# Mutating a minibinder against an HPF/RaiA family protein

The target is an HPF/RaiA family ribosome-associated protein from *Polaromonas*.

Target sequence: MQVIFESRDTEGRQFQALAEQRVRFVLRRLSWLVPQANIRLSDVNGPRGGIDKRCQVEFTTQGSGRIISTATAANWRAALEGALARAARRIVRSVQRSQVRERMQPRQALFATDL

Starting binder sequence: NFQQLKRLYYALHFLVIDLAIHEGMSKKRIMRLAKKAGLDLKDVERDYNELVNFYGEPEHHEEEDGEEETEAVKEFKEQAEMLNEMREEMKAMQ

The predicted pose of the binder on its target:
């Protein structure tokens, strides 16, 4: 699985190793289904304070499908974990939906229209 | 194809346990609900322990009493049922 990391903020860059490690760990059994992950960190509305760290996770799935999830939090770790959890939930739901479709009409791809 | 289904099953099993931990479910509750859904408790404990070893032990793991069914618990039950159906399909292929 290829992991691409970007950070708009200098502070976010120090989280590259953590972000890559967590994505590779959580999805290590799914690299055949999710060959690429893009992780983007940014500080949204930093001058306001509060919940201002944003993480976007984009999973490129087998075929042409994509799963994009975003979370914001008060710190980088929480934003990353929230975005990963949302993306993982969408993977599971996509499989659940595909199993229902397969029982009725088993010709549709797993991620064809689930965005 | 049995091998593809098996790969998908174990991959999703890991994600389902990860999501349950992220939602704050205790090990005890995860194991109880997984047993009720018919999952293999050895697999569940293995995945739970591996995730906790990676993240560190969750803080405030005390669940307030309750048999209250949160949205997270409902979601876990549905996901566990899916996993059990996959496992039964694998058994039928053997």
């Amino acid at each position: 699985m290829q992991v691409i990391f970007e950070s708009r903020d200098t502070e976010g860059r120090q989280f590259q190793a953590l972000a890559e490690q967590r994505v590779r760990f959580v999805l290590r059994r799914l690299s055949w289904l999710v060959p690429q992950a893009n992780i983007r960190l940014s500080d949204v509305n930093g001058p306001r304070g509060g919940i201002d760290k944003r993480c976007q996770v984009e999973f490129t799935t087998q075929g042409s499908g994509r799963i994009i999830s975003t979370a914001t939090a008060a710190n980088w770790r929480a934003a990353l974990e929230g975005a990963l959890a949302r993306a993982a939930r969408r993977i599971v739901r996509s499989v659940q939906r595909s199993q229902v479709r397969e029982r009725m009409q088993p010709r549709q791809a797993l991620f064809a229209t689930d965005l | 194809n049995f091998q593809q289904l098996k790969r998908l099953y174990y991959a999703l099993h890991f994600l389902v346990i990860d999501l349950a931990i992220h939602e704050g479910m205790s090990k005890k509750r995860i194991m109880r609900l997984a047993k009720k859904a018919g999952l293999d408790l050895k697999d569940v404990e293995r995945d739970y322990n591996e995730l906790v070893n990676f993240y560190g032990e969750p803080e405030h793991h005390e669940e307030e009493d309750g048999e209250e069914e949160t949205e997270a618990v409902k979601e876990f039950k549905e996901q566990a049922e899916m996993l059990n159906e996959m496992r039964e399909e694998m058994k039928a292929m053997q």

All structures and binding effects described here are computed predictions, not measurements.

## 1. Val16→Thr + Gln79→Lys

Binder Val16, in helix 1, and Gln79, in helix 4, both rest against target Val92. The paired mutations are predicted to compromise affinity severely, so the starting sequence remains the working design. Lys79 still reaches Val92, but Thr16 has no stable partner. Threonine swaps one of valine's methyl groups for a hydroxyl, which probably suits this nonpolar spot poorly, although either mutation could be responsible.

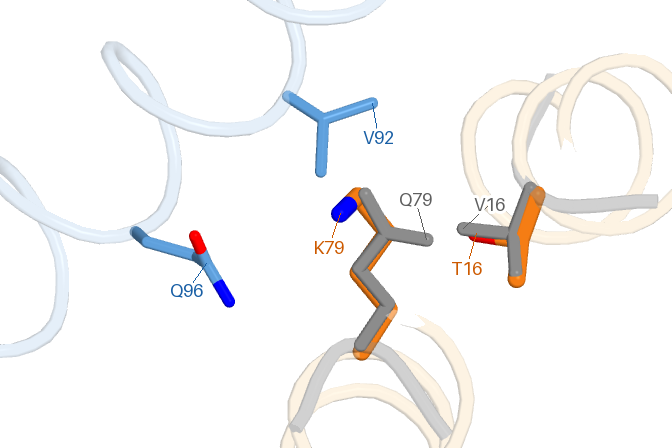
Val16→Thr + Gln79→Lys beside target Val92 and Gln96, with old side chains in gray, new ones in orange and target residues in blue. These views use one predicted model apiece and draw its polar contacts as dashes; the text follows the consensus of the predictions, so the two can differ.

## 2. Lys6→Arg + Glu85→Asn

Neither binder Lys6, in helix 1, nor Glu85, in helix 4, touches the target consistently. Lys6→Arg + Glu85→Asn is expected to improve binding, and both mutations enter the working design. Arg6 finds no lasting contact, and Asn85 only grazes target Gln99. The contacts do not explain the gain, though removing a negative charge near target Arg103 is evidently tolerated.

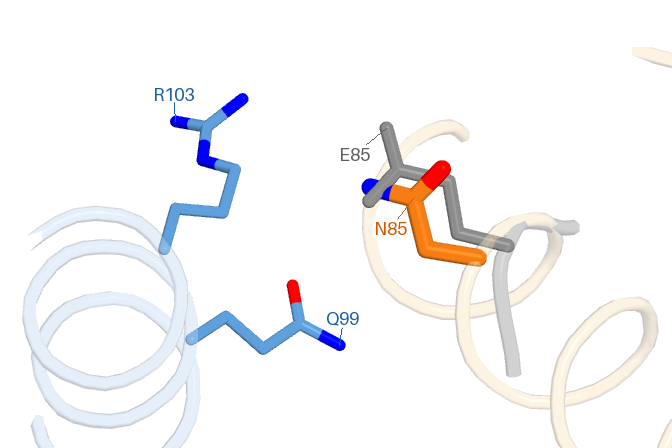
Glu85→Asn near target Gln99 and Arg103.

## 3. Phe14→Tyr + Arg46→His

Binder Phe14, in helix 1, lies against target Phe25, Val26, Arg28 and Arg29, while binder Arg46, in helix 3, holds a like charge close to Arg29. The mutant's predicted affinity is similar to that of the working design, which stays as it is. Tyr14 keeps the ring's contacts except Arg28, and His46 just brushes Arg29. Reduced repulsion may offset the lost packing, or both changes may matter little.

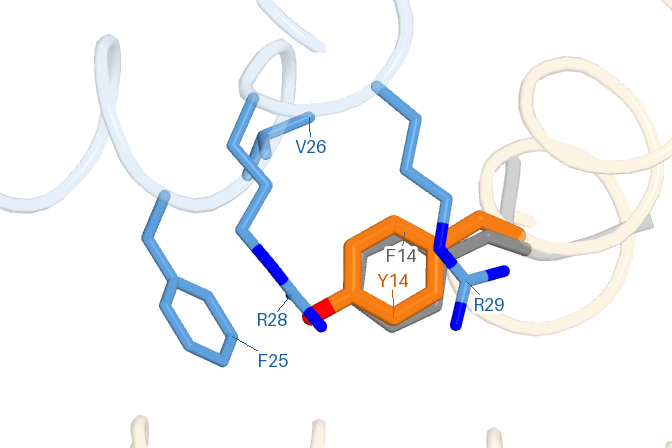
Phe14→Tyr with target Phe25, Val26, Arg28 and Arg29.

## 4. Met82→Asn

In the working design, Met82 of binder helix 4 stretches across target Val92, Val95, Gln96 and Gln99, with a backbone hydrogen bond to Gln99. The mutation compromises predicted affinity and is discarded. Asn82 touches only Gln96, to which it hydrogen-bonds. That bond and some new contacts elsewhere apparently cannot replace methionine's nonpolar cover over the target valines.

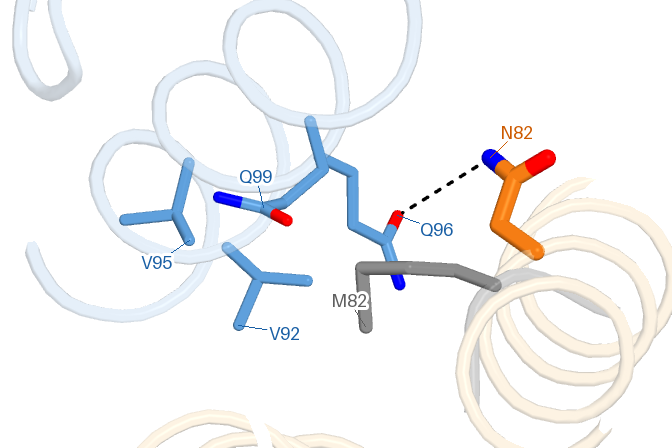
Met82→Asn beside target Val92, Val95, Gln96 and Gln99.

## 5. Met82→His

Histidine now replaces the same binder methionine, which spans the target helix from Val92 to Gln99. Met82→His is expected to weaken binding, so methionine stays. His82 retains contact with target Gln96 alone. Although larger than asparagine, the polar, rigid ring seems no better able to follow the helix surface to Val92 and Val95.

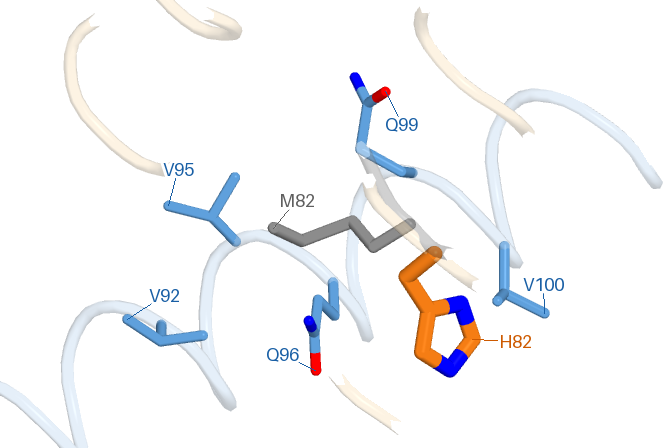
Met82→His with target Val92, Val95, Gln96, Gln99 and Val100.

## 6. Glu50→Trp + Phe54→Arg

In binder helix 3, Glu50 touches target Phe25 and forms salt bridges with target Arg28 and Arg29. Binder Phe54 sits against target Gln21, Arg22 and Phe25. Computed affinity is far lower for this mutant than for the working design, and neither mutation is kept.

Trp50 meets Phe25 and Arg28 but cannot form salt bridges, and Arg54 has no stable contact. Binder Tyr10 also loses its backbone hydrogen bond to target Arg29. Removing an acid and adding a base probably both work against this arginine-rich patch, as may the loss of the Phe54 ring.

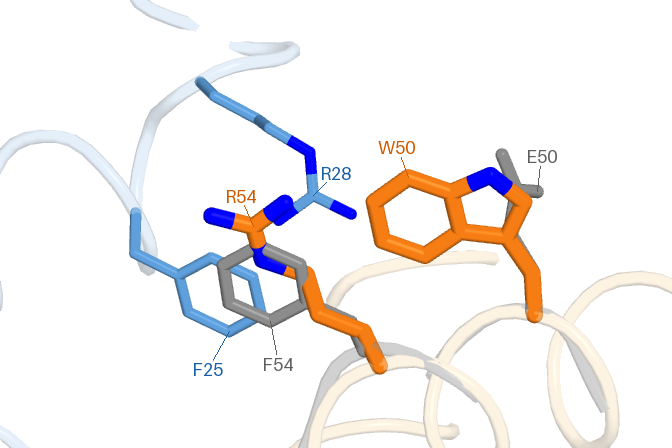
Glu50→Trp + Phe54→Arg near target Phe25 and Arg28, with the old binder superimposed on the new pose.

## 7. Phe54→Val + Met86→Gln

Binder Phe54 covers target Gln21, Arg22 and Phe25, whereas Met86, in binder helix 4, only skims target Gln99. Together the mutations sharply compromise modelled affinity and are dropped. Val54 reaches only Phe25, and binder Phe14 and Leu15 lose target Val26, although Gln86 settles against Gln99. Both mutants lacking Phe54 fare badly, which suggests that its broad ring matters, but neither isolates it.

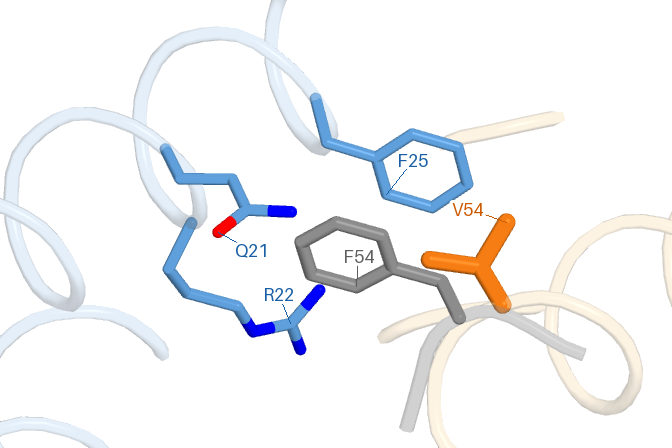
Phe54→Val beside target Gln21, Arg22 and Phe25.

## 8. Leu8→Ala + Met86→Asp

Binder Leu8, in helix 1, leans on target Trp32, and binder Met86 has its marginal contact with target Gln99. Leu8→Ala + Met86→Asp is expected to weaken binding and is not carried forward. Ala8 scarcely reaches Trp32, Asp86 remains at the fringe of Gln99, and binder Met82 loses target Val95. Less nonpolar surface against the tryptophan is a plausible cause, though the new charge may contribute.

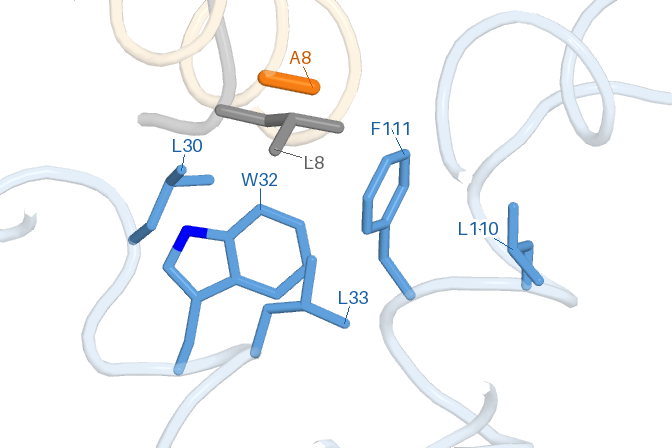
Leu8→Ala with target Leu30, Trp32, Leu33, Leu110 and Phe111.

## 9. Met82→Leu

This mutation keeps a hydrophobic residue where binder Met82 meets target Val92, Val95, Gln96 and Gln99. Predicted affinity is far lower than that of the working design, which retains methionine. Leu82 contacts only Gln96, and contacts elsewhere shift, with binder Leu15 losing target Leu30. Since asparagine, histidine and leucine all give up the valines, the position appears to need methionine's long, unbranched shape more than hydrophobicity as such.

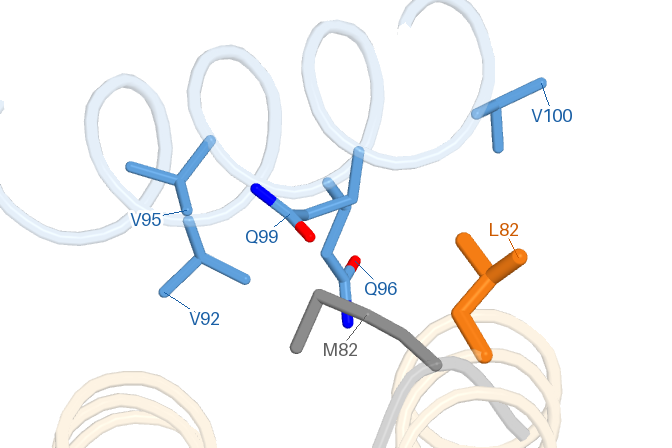
Met82→Leu alongside target Val92, Val95, Gln96, Gln99 and Val100.

## 10. Arg46→Gln + Gln79→Met

Binder Arg46 lies near the like charge of target Arg29, and binder Gln79 touches target Val92. The double mutation is predicted to boost affinity and joins the working design.

Gln46 makes no persistent contact, while Met79 lies along target Val92 and Arg93. Elsewhere, binder Asp18 gains a salt bridge to target Arg22, and binder Tyr55 gains contacts with target Arg77 and Glu81. Relief of repulsion and better nonpolar packing could both help, and their shares cannot be separated.

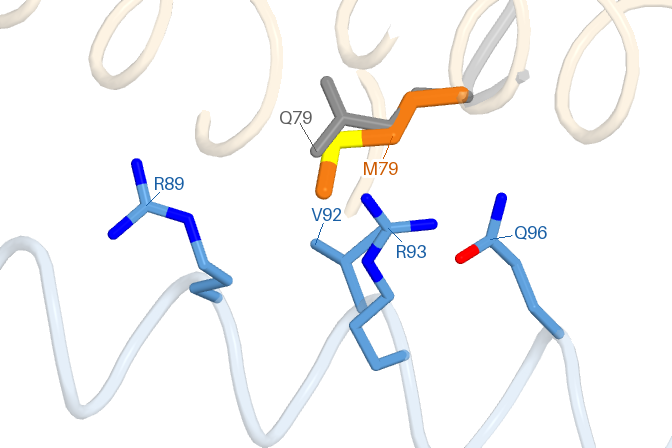
Gln79→Met beside target Arg89, Val92, Arg93 and Gln96.

## 11. Arg7→Lys + Leu19→Val

In binder helix 1, Arg7 rests on target Trp32, and Leu19 fits against target Ala85, Ala88 and Arg89. Arg7→Lys + Leu19→Val is expected to weaken binding greatly and is set aside. Lys7 preserves the Trp32 contact, but Val19 retains only Ala88. The shortened residue 19 is the likelier cause, since the target's small alanines leave a low surface that a partner must reach into.

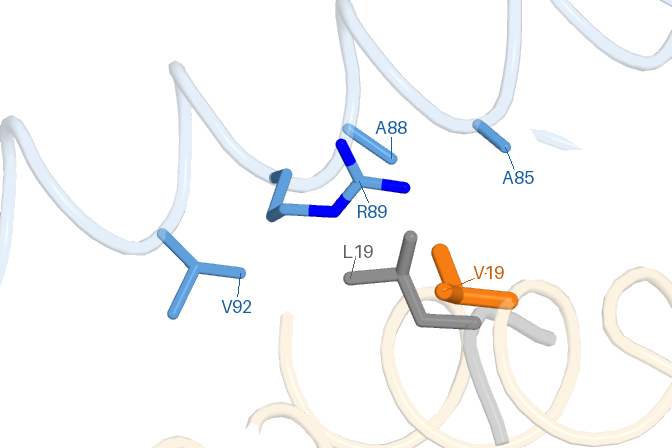
Leu19→Val with target Ala85, Ala88, Arg89 and Val92.

## 12. Leu19→Phe + Met79→Ala

Here binder Leu19, against target Ala85, Ala88 and Arg89, grows, while binder Met79, against target Val92 and Arg93, shrinks. The mutant has far lower computed affinity than the working design and is not adopted. Phe19 touches only Arg89, and Ala79 makes glancing contact with target Val92 and Gln96. The ring may fit poorly over the alanines, while the truncation probably leaves Val92 less well covered.

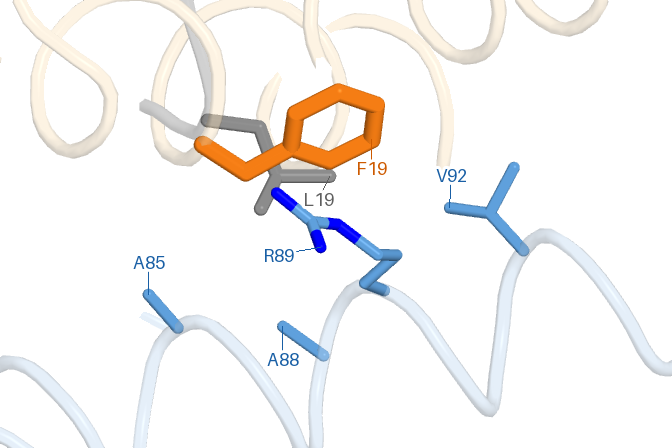
Leu19→Phe near target Ala85, Ala88, Arg89 and Val92.

## 13. Leu15→Met + Glu78→Met

Binder Leu15, in helix 1, nestles among target Leu30, Ala88, Ile91 and Val92. Binder Glu78, in helix 4, forms a salt bridge with target Arg93 and a backbone hydrogen bond with target Gln96. These mutations heavily compromise predicted affinity, and neither is retained.

Met15 loses Val92, as do binder Leu12 and Val16. Met78 keeps the backbone bond but forfeits the salt bridge. A loosened hydrophobic cluster, the missing charge pair or both may account for the decline.

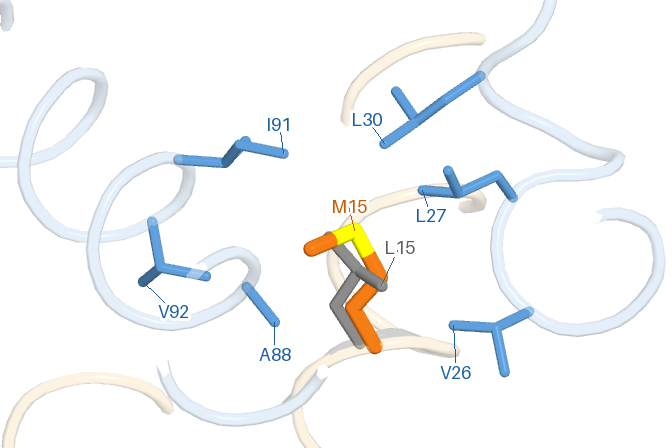
Leu15→Met among target Val26, Leu27, Leu30, Ala88, Ile91 and Val92.

## 14. Leu51→Gly + Tyr55→Phe

In binder helix 3, Leu51 touches target Phe25, while Tyr55 contacts target Arg22, Arg77 and Glu81, with a backbone hydrogen bond to Arg77. Leu51→Gly + Tyr55→Phe is expected to leave binding about as it is, and the working design is unchanged.

Gly51 merely grazes Arg22. Phe55 lacks the hydrogen bond but keeps its neighbors and adds target Leu18, and binder Glu50 picks up Phe25. These gains may balance the losses, which include binder Phe14's contacts with target Arg28 and Arg29.

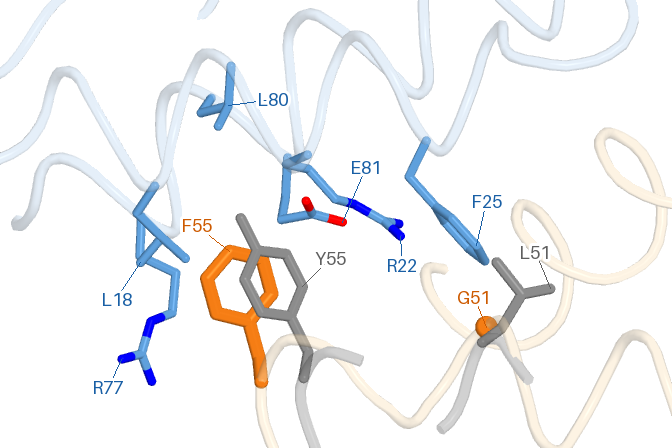
Leu51→Gly + Tyr55→Phe with target Leu18, Arg22, Phe25, Arg77, Leu80 and Glu81.

## 15. Leu19→Gln + Met79→Ile

Binder Leu19 covers target Ala85, Ala88 and Arg89, and binder Met79 covers target Val92 and Arg93. Relative to the working design, modelled affinity is far lower, so both residues stay. Gln19 hardly reaches Ala85, and Ile79 contacts Arg89 in place of methionine's partners. A polar amide is probably a poor match for the alanine patch. Every replacement of Leu19 sheds contacts there, although each comes with a second mutation.

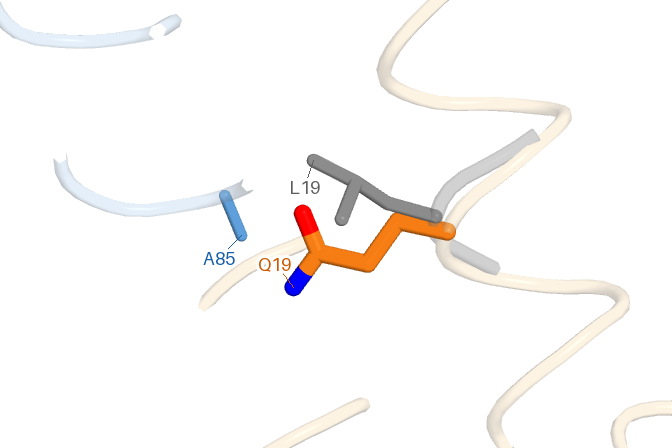
Leu19→Gln near target Ala85, with the old binder superimposed on the new pose.

## 16. Asp18→Lys

Binder Asp18, in helix 1, forms a salt bridge with target Arg22 but also lies near the negative charge of target Glu81. The mutation is predicted to boost affinity and enters the working design. Lys18 pairs with Glu81 and lies against target Val26, while binder Tyr55 gains target Phe25. This gain belongs to a single mutation: lysine probably turns a repulsion into an attraction while its methylene groups add nonpolar contact.

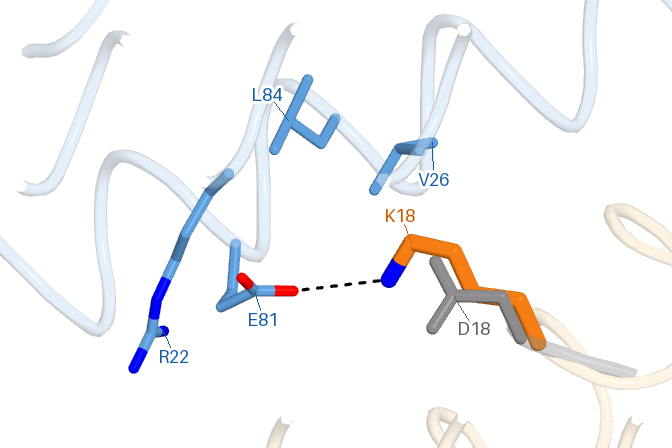
Asp18→Lys beside target Arg22, Val26, Glu81 and Leu84.

## 17. Glu23→Asp + Glu89→Lys

Binder Glu23, in helix 1, forms a salt bridge with target Arg89, whereas binder Glu89, in helix 4, has no regular partner. Glu23→Asp + Glu89→Lys is expected to leave binding essentially unchanged and is not kept. Asp23 maintains the bridge, and binder Lys89 forms another with target Glu102. A charge pair at the interface edge may add little because water competes for both partners.

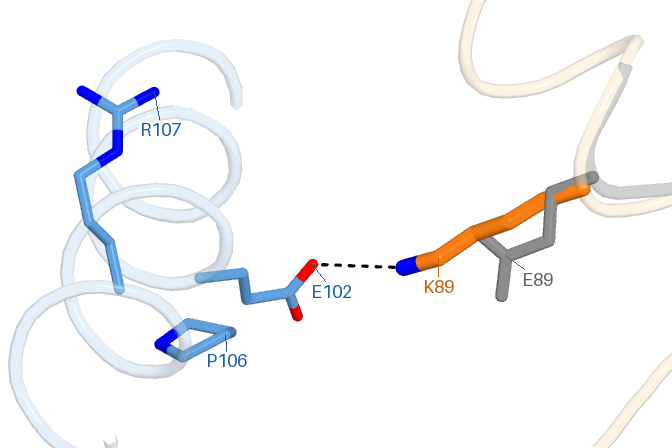
Glu89→Lys near target Glu102, Pro106 and Arg107.

## 18. Asn85→Tyr

Binder Asn85, in helix 4, makes only faint contact with target Gln99. The tyrosine mutant's computed affinity is similar to that of the working design, which keeps asparagine. Tyr85 lies against target Gln99 and Arg103, but added contact with these flexible, polar side chains seems to be worth little.

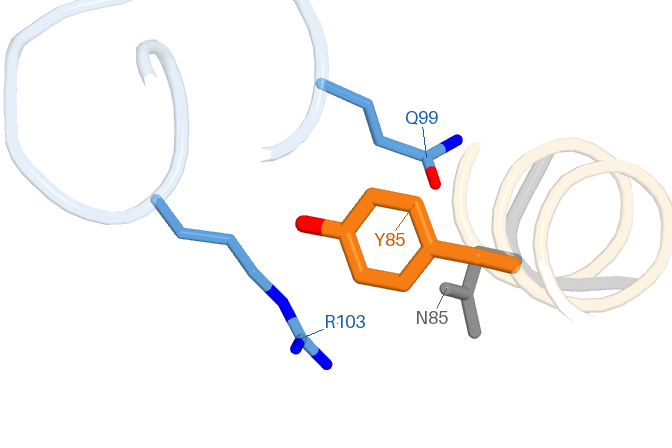
Asn85→Tyr beside target Gln99 and Arg103.

## 19. Asn85→Met

Methionine replaces the same binder asparagine at the margin of target Gln99. The mutation is predicted to have little effect on affinity and is not carried forward. Met85 also only brushes Gln99. The similar outcomes for asparagine, tyrosine and methionine suggest a tolerant, peripheral position.

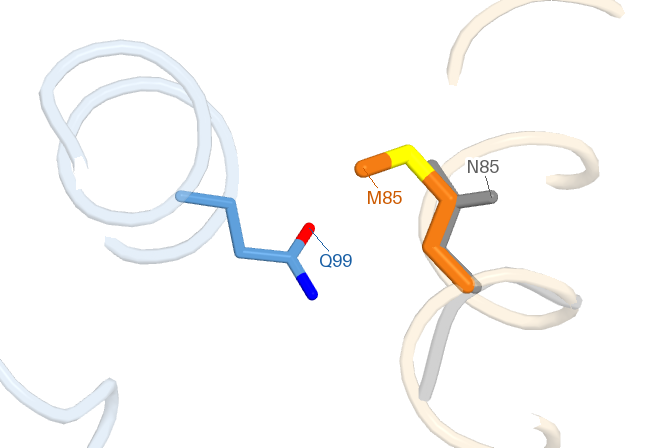
Asn85→Met next to target Gln99.

## The resulting design

The best design overall is mutant 16, which carries Lys6→Arg + Asp18→Lys + Arg46→Gln + Gln79→Met + Glu85→Asn. It is predicted to bind far better than the starting design, and its interface is modelled with confidence.

Final binder sequence: NFQQLRRLYYALHFLVIKLAIHEGMSKKRIMRLAKKAGLDLKDVEQDYNELVNFYGEPEHHEEEDGEEETEAVKEFKEMAEMLNNMREEMKAMQ

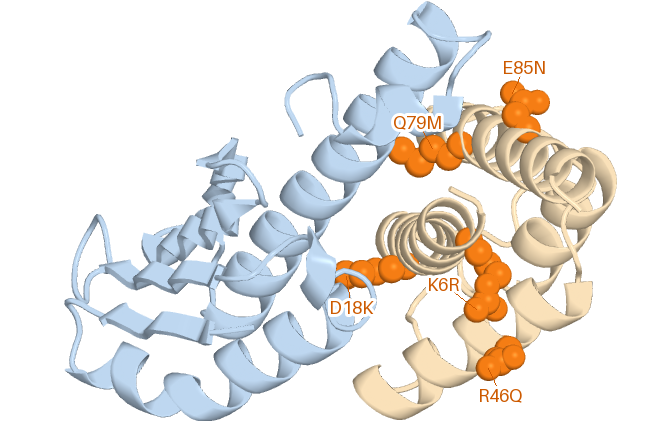
The whole final complex, with the target in pale blue, the binder in pale orange and side chains that differ from the start as orange spheres.

## What this target wants from a binder

The predictions favor a closely fitted nonpolar center. On binder helix 1, Leu12, Leu15, Val16 and Leu19 cover the target helix from Ala85 to Val95, and from binder helix 4, Met79 and Met82 close around target Val92. The evidence for a long, flexible side chain is clearest at binder position 82, where every substitution is tested alone. Binder Phe14, Phe54 and Tyr55 supply aromatic rings around target Phe25, and exchanging phenylalanine and tyrosine appears tolerable at positions 14 and 55.

Around that center, the predictions favor locally matched charges. Binder Lys18 pairs with target Glu81, binder Asp47 and Glu50 face the target's Arg28–Arg29 loop, and binder Glu23, Glu75 and Glu78 engage the patch formed by target Arg89 and Arg93. A neutral residue at binder position 46 avoids a like charge beside target Arg29.

The changes to avoid, judged largely from paired mutations, are polar residues at binder positions 16 and 19, reshaping Leu15, Leu19 or either interface methionine, trimming Leu8, removing the Phe54 ring and giving up the acids at 50 and 78. Extra contacts from binder positions 85 and 89 bring no clear predicted benefit.